Substitutions in a minibinder against a bacterial trigger factor C-terminal domain-containing protein

The binder covers a mostly helical surface of the target, a bacterial trigger factor C-terminal domain-containing protein. The surface includes a methionine-rich patch bordered by acidic side chains, along with part of a helix near the C-terminus.

Target sequence: MNDNNLTIPAEVQTFLEGMLQDAGMNLADDDMKTEMVKELYLRLDAYITSVVATALPQKHLDEFIKMNEEKRSREEVEQFLQDNMPHSKEVFAKAFSDFRSLYLGNVKKARDGAN

Starting binder, 66 residues: MKEVLKRFKKVFARLMRKNGLTKEEMEEYGYLIGALFIGEGTISPEEFMKMMKELYEEVKEEVENE

Structure prediction before any mutation:
């Protein structure tokens, strides 16, 4: 996926900032926040892509892969998934929650293991 | 990982020039950055934090040589 277009949806930006705050990051430094949110967004996007590839019925998977290769807009991909992936809202909600839990767990591992 | 740390090194240098950056503050940022990689299983928390301590000294030297 090409990440030269780092336009992060506002609700995703808010989610990632909240996740960093819960991890213990002080959000006073805009440069550090921006770089962390950028890295998390790239990883979230990859994670969501893998979740979708698992949840999407096989008959729609080839089109999803093609849309990713063509770098179709986020809105086009979201509409495709709403139309063709059963329980898409629940799939996305769980994926965001799981991503958050994994990241916060890894932050804890980093703190605990470094001591 | 090297490419990510190169970008964060630039951010750390700007922060150190602007407000100062203590070793302890760098360690806290290190936990947050390290969490991006530790789940992959390719680096231990101890190895990552050693890299962050070395990075701190690199940033300090760079800022002092300006």
């Amino acid at each position: 996926m090409n990440d030269n277009n780092l336009t992060i949806p506002a609700e995703v930006q808010t989610f990632l900032e909240g996740m960093l705050q819960d991890a213990g990051m002080n959000l006073a430094d805009d440069d550090m926040k921006t770089e962390m949110v950028k890295e998390l967004y790239l990883r979230l996007d990859a994670y969501i892509t893998s979740v979708v590839a698992t949840a999407l019925p096989q008959k729609h998977l080839d089109e999803f892969i093609k849309m990713n290769e063509e770098k179709r807009s986020r809105e086009e991909v979201e509409q495709f998934l709403q139309d063709n992936m059963p329980h898409s809202k629940e799939v996305f909600a769980k994926a965001f929650s799981d991503f958050r839990s994994l990241y916060l767990g890894n932050v804890k591992k980093a703190r605990d293991g470094a001591n | 990982m090297k490419e990510v740390l190169k970008r964060f090194k630039k951010v750390f240098a700007r922060l150190m020039r602007k407000n100062g950056l203590t070793k302890e503050e760098m360690e806290e940022y290190g936990y947050l950055i390290g969490a991006l990689f530790i789940g992959e299983g390719t680096i231990s928390p101890e190895e990552f934090m050693k890299m962050m301590k070395e990075l701190y000294e690199e940033v300090k030297e760079e800022v002092e040589n300006e």

Binder helix 1 lies along target residues D29 to E39, helix 2 spans the methionine patch and the target's C-terminal helix, and helix 3 meets target A110 and G113. All structures are computed, and the effect of each substitution is inferred from the modelled interface rather than measured.

1. The first candidate carries R14K and L15I. In the starting binder, R14 forms a salt bridge with target D31, and L15 rests against target D29. The pair is predicted to be helpful, and this candidate becomes the incumbent. K14 keeps the bridge and also packs against D31, I15 adds target M32, and binder K18 gains its own bridge to D31. Closer packing and extra charge pairing may both contribute.

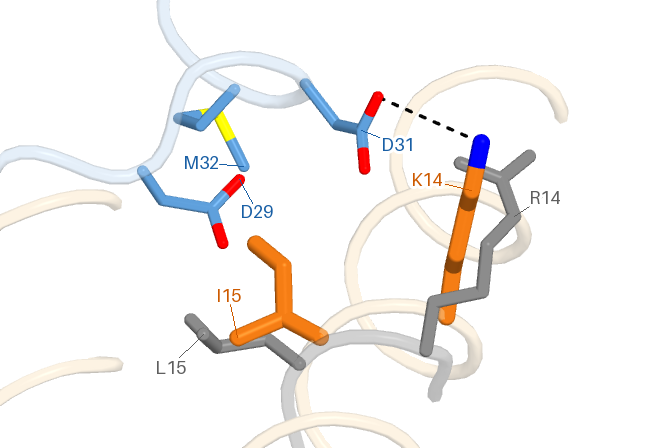
R14K and L15I beside target D29, D31 and M32, with old side chains gray, new ones orange and target residues blue. In every panel, a dashed line is a polar contact in that particular model; the discussion ignores those that don't recur across predictions.

2. V4H, Y31D and A35Q replace residues that touch target E39, target A110, R111 and A114, and target Y103, N106 and V107, respectively. The set is predicted to be very harmful. The binder cannot be placed reliably, so its new contacts are unknown. Losing an aromatic ring and crowding the alanine's site are plausible causes.

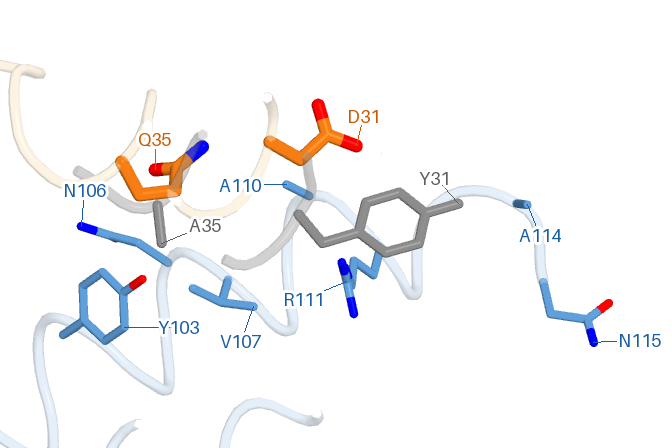
Y31D and A35Q with target Y103, N106, V107, A110, R111 and A114.

3. A35G removes the methyl group facing target Y103, N106 and V107, while G41K changes a loop residue with no stable target contact. Together they are predicted to be harmful. G35 only grazes those three residues, K41 finds no partner, and binder P45 loses target A110 and G113. The cost could lie in reduced packing or in a loop that needs glycine's flexibility.

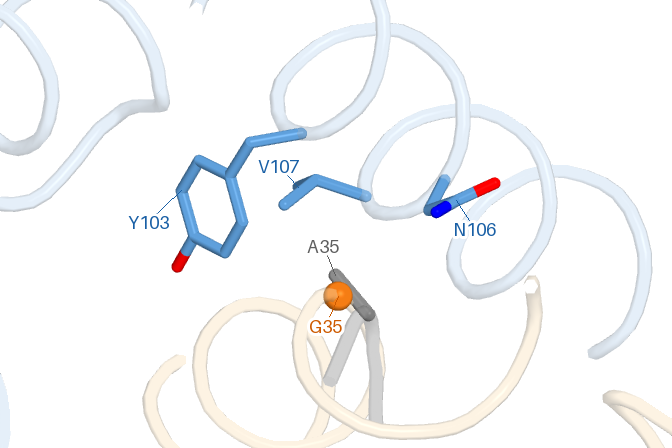
A35G opposite target Y103, N106 and V107.

4. V4E alters the valine against target E39, and Y29F removes the hydroxyl from a tyrosine touching target M25 and M32. This candidate is predicted to be strongly harmful. E4 puts a negative charge beside E39, and F29 retains only M32. Repulsion is a likely cause, though the lost methionine contact may also matter.

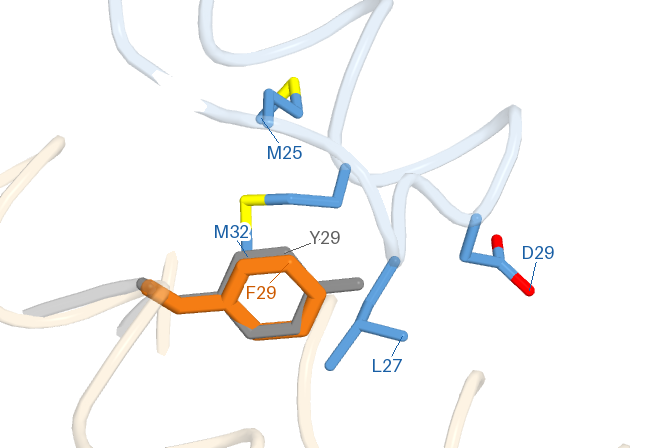
Y29F among target M25, L27, D29 and M32.

5. F12M, F37H and E46D come together. Binder F12 sits against target M32, while F37 and E46 lightly brush target R43 and G113, respectively. The combination is predicted to be very harmful. H37 gains a hydrogen bond to R43, but M12 and D46 make no lasting target contact. The new bond apparently cannot offset the losses, which include aromatic packing against M32.

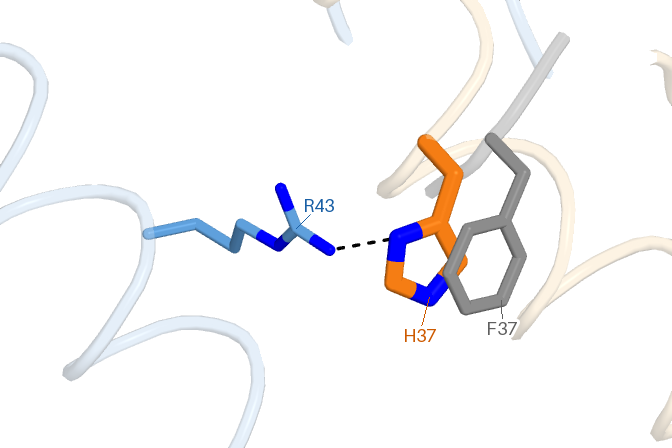
F37H next to target R43.

6. F12Y, K14H and I15Y all fall in binder helix 1, where F12 touches target M32, K14 pairs with target D31, and I15 meets target D29 and M32. They are predicted to be highly harmful. Y12 keeps M32, but H14 loses the salt bridge, Y15 loses M32, and binder K18 no longer pairs with D29. Mostly neutral histidine and bulky tyrosine probably fit this acidic edge poorly.

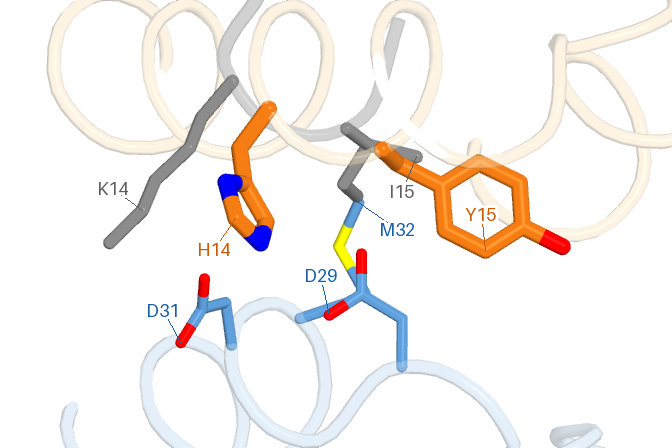
K14H and I15Y with target D29, D31 and M32.

7. L32F enlarges a leucine lying against target A23, M25 and V107, and F37M replaces the ring that skims target R43. The result is predicted to be very harmful. F32 keeps the leucine's contacts and adds target G24, whereas M37 loses touch with the target and binder P45 leaves target A110. The ring at position 37 may matter more than its light contact suggests.

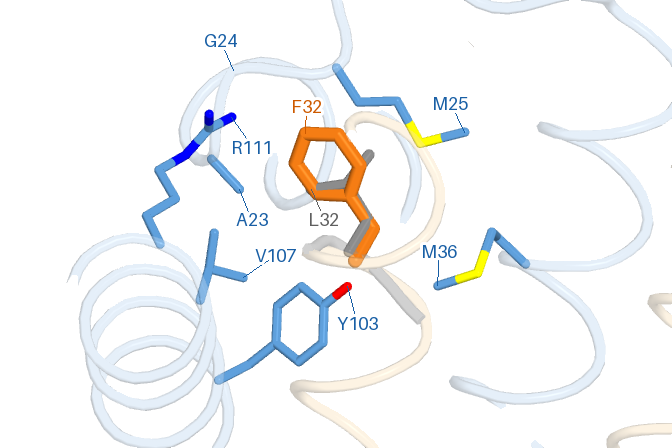
L32F surrounded by target A23, G24, M25, Y103 and V107.

8. I15V and L36A shorten two side chains. Binder I15 contacts target D29 and M32, while L36 packs against target E39, L40 and R43 and makes a backbone hydrogen bond to R43. This trimming is predicted to be strongly harmful. V15 keeps both partners, but A36 loses E39, L40 and the hydrogen bond, and binder I38 and P45 come away from target A110. The leucine seems to help seat the binder.

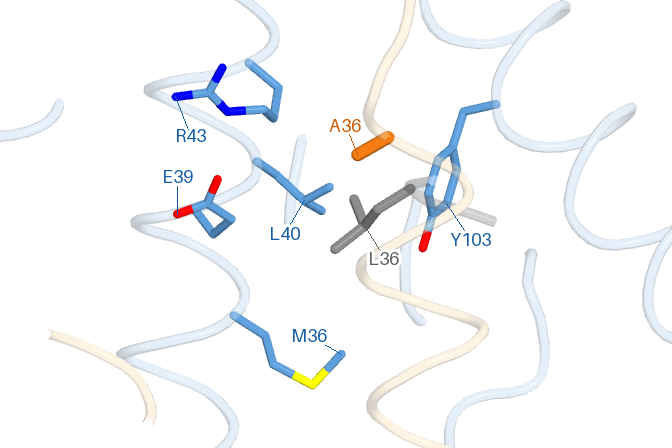
L36A with target M36, E39, L40, R43 and Y103.

9. Y31E and L32K introduce charges where tyrosine covers target A110, R111 and A114 and leucine meets target A23, M25 and V107. The pair is predicted to be harmful. E31 forms a salt bridge with R111, but binder E28 loses its own, and K32 gives up V107 and lies near the positive R111. One bridge is merely exchanged for another, probably with added repulsion.

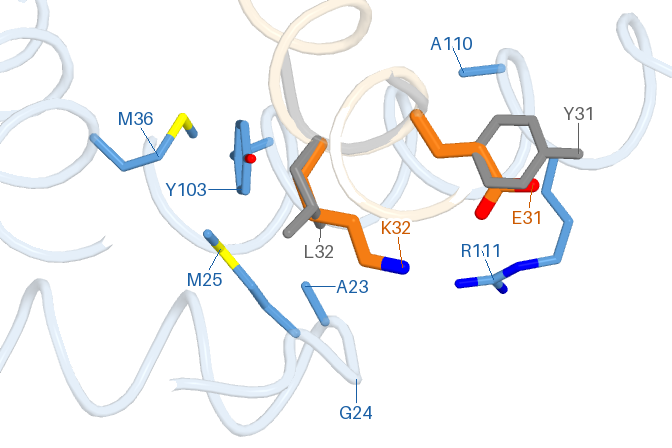
Y31E and L32K near target A23, M25, A110 and R111.

10. K14A removes the lysine paired with target D31, and I15M changes the residue against target D29 and M32. These substitutions are predicted to be harmful. M15 holds both contacts, but A14 does not reach the target, and binder K18 also loses D31. Lost charge pairing is the simplest explanation.

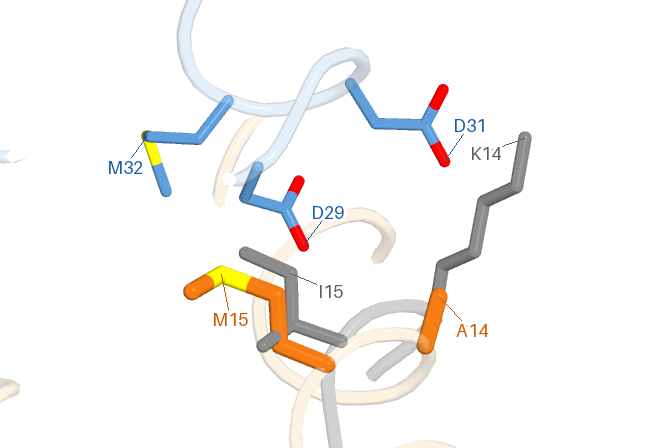
K14A and I15M beside target D29, D31 and M32.

11. This candidate combines L32M, I38Y and E46L. In the incumbent, L32 touches target A23, M25 and V107, I38 touches target A110, and E46 grazes target G113. The trio is predicted to be very harmful. The new methionine gains target G24 but loses A23 and V107, Y38 adds target N106, and both L46 and binder P45 lose G113. Poorer packing at binder position 32 may be part of the cause.

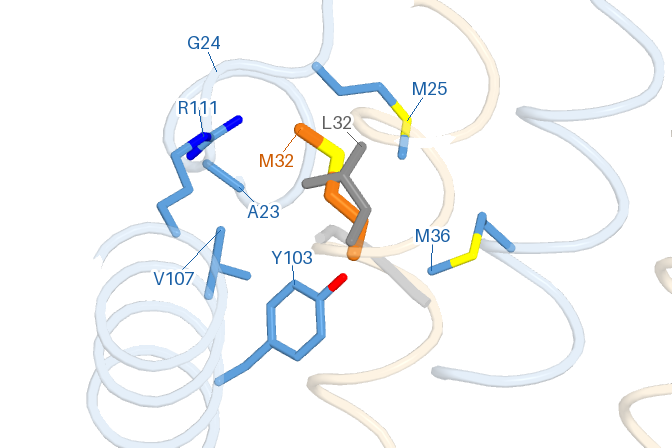
L32M with target A23, G24, M25, Y103 and V107.

12. L32F, at the leucine facing target A23, M25 and V107, is joined by P45I, at the proline on target A110 and G113. The pair is predicted to be harmless, with no clear gain, so the incumbent stays. Both new residues keep the old contacts, and F32 adds target G24. Phenylalanine thus looks tolerable here, which points toward F37M in candidate 7, unless P45I is compensating.

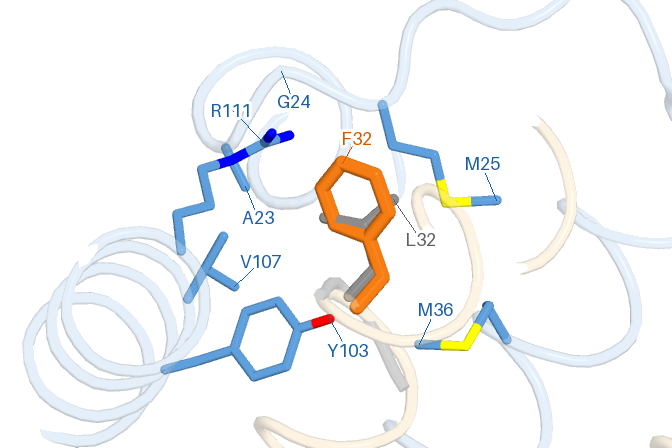
L32F against target A23, G24, M25, Y103 and V107.

13. L36A and F37L change neighbours in binder helix 2, the first resting on target E39, L40 and R43 and the second just reaching R43. The change is predicted to be highly harmful. Both replacements make only glancing contacts, and binder I38 and P45 again lose target A110. The resemblance to candidate 8 suggests that L36 is an anchor, although L36A is not isolated in either.

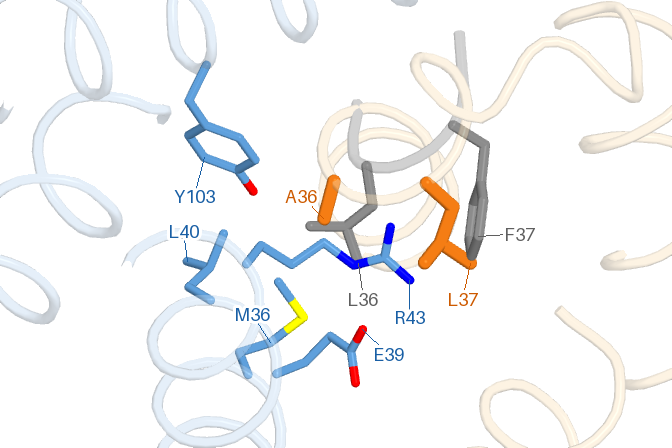
L36A and F37L near target E39, L40, R43 and Y103.

14. K18H replaces a lysine bridging target D29 and D31, and L32W puts a large ring where leucine meets target A23, M25 and V107. This candidate is predicted to be harmful. W32 keeps those contacts, adds target G24 and hydrogen bonds to the A23 backbone, while H18 loses both bridges. The missing charge probably outweighs anything the tryptophan adds.

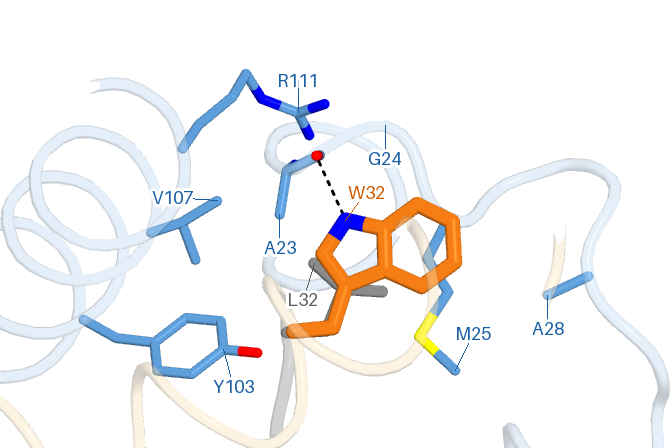
L32W among target A23, G24, M25, Y103 and V107.

15. M16Q, A35G and E46K are made together. Binder M16 has no stable target contact, A35 sits against target Y103, N106 and V107, and E46 brushes target G113. The set is predicted to be helpful, and all three pass into the new incumbent. Q16 stays off the interface, G35 and K46 touch it only lightly, and binder L36 gains target M36. These contacts do not readily explain the gain. Since A35G also appears in the harmful candidate 3, glycine cannot be credited by itself.

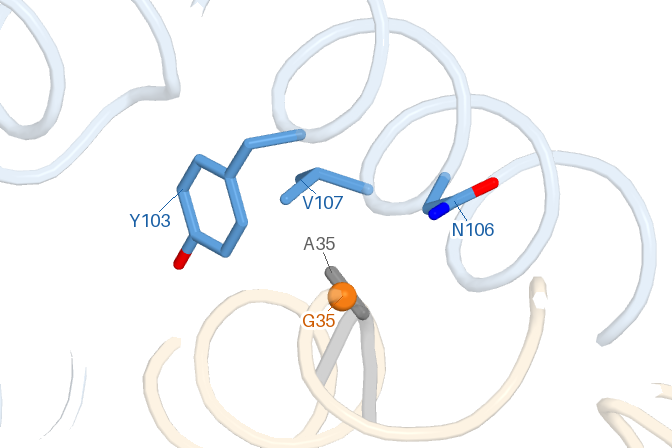
A35G beside target Y103, N106 and V107.

16. F8L, I15E and N19H alter binder helix 1. F8 lies across target M32, E35 and M36, I15 meets target D29 and M32, and N19 has no regular target partner. The substitutions are predicted to be strongly harmful. L8 loses M36, E15 loses M32 and brings its negative charge near D29, and H19 remains out of contact. Repulsion and thinner coverage of the methionines are both likely contributors.

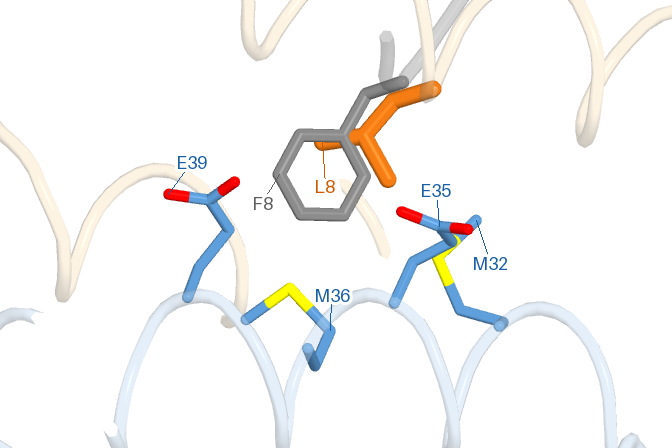
F8L with target M32, E35, M36 and E39.

17. Y31I, G35M and E40Y alter binder helix 2. Y31 rests on target A110 and R111, G35 skims target Y103, N106 and V107, and E40 grazes target R43. The combination is predicted to be very harmful. No reliable binding arrangement emerges. As in candidate 2, Y31 is lost while position 35 grows, so either change could be responsible.

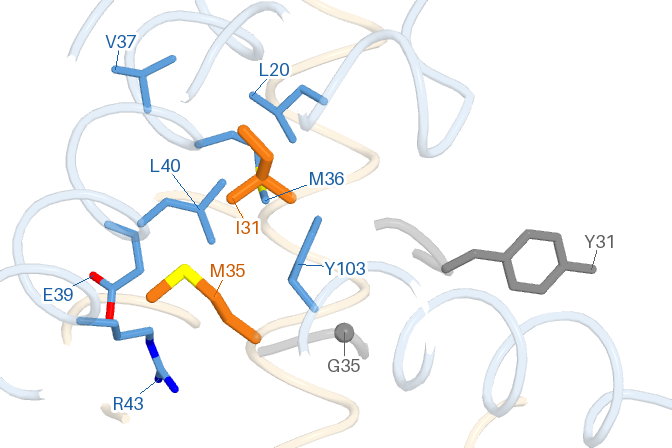
Y31I and G35M, laid onto the earlier design's pose, with target M36, E39, L40, R43 and Y103.

The best design overall is candidate 15, which is predicted to improve on the start and carries R14K, L15I, M16Q, A35G and E46K.

Final binder: MKEVLKRFKKVFAKIQRKNGLTKEEMEEYGYLIGGLFIGEGTISPKEFMKMMKELYEEVKEEVENE

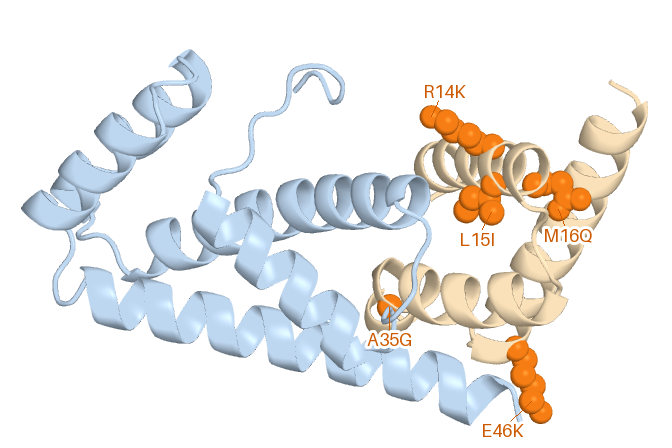
The final complex, with the target pale blue, the binder pale orange and side chains that differ from the start as orange spheres.

The predictions favor a hydrophobic centre with complementary charges at its edge, though every candidate changes several residues and each position's role is therefore an inference. On binder helix 1, they favor phenylalanines at 8 and 12 and isoleucine at 15 over target M32, with lysines at 14 and 18 facing the acidic patch of target D29 and D31. On helix 2, they favor leucine at 36 against target L40 and R43, tyrosines at 29 and 31, phenylalanine at 37, leucine or possibly phenylalanine at 32, and a small glycine or alanine at 35. Proline or isoleucine at binder position 45 covers target A110 and G113. The changes to avoid are acidic residues at binder positions 4 and 15, positive charge at 32, bulk at 35, a shortened side chain at 36, and loss of charge at 14 or 18.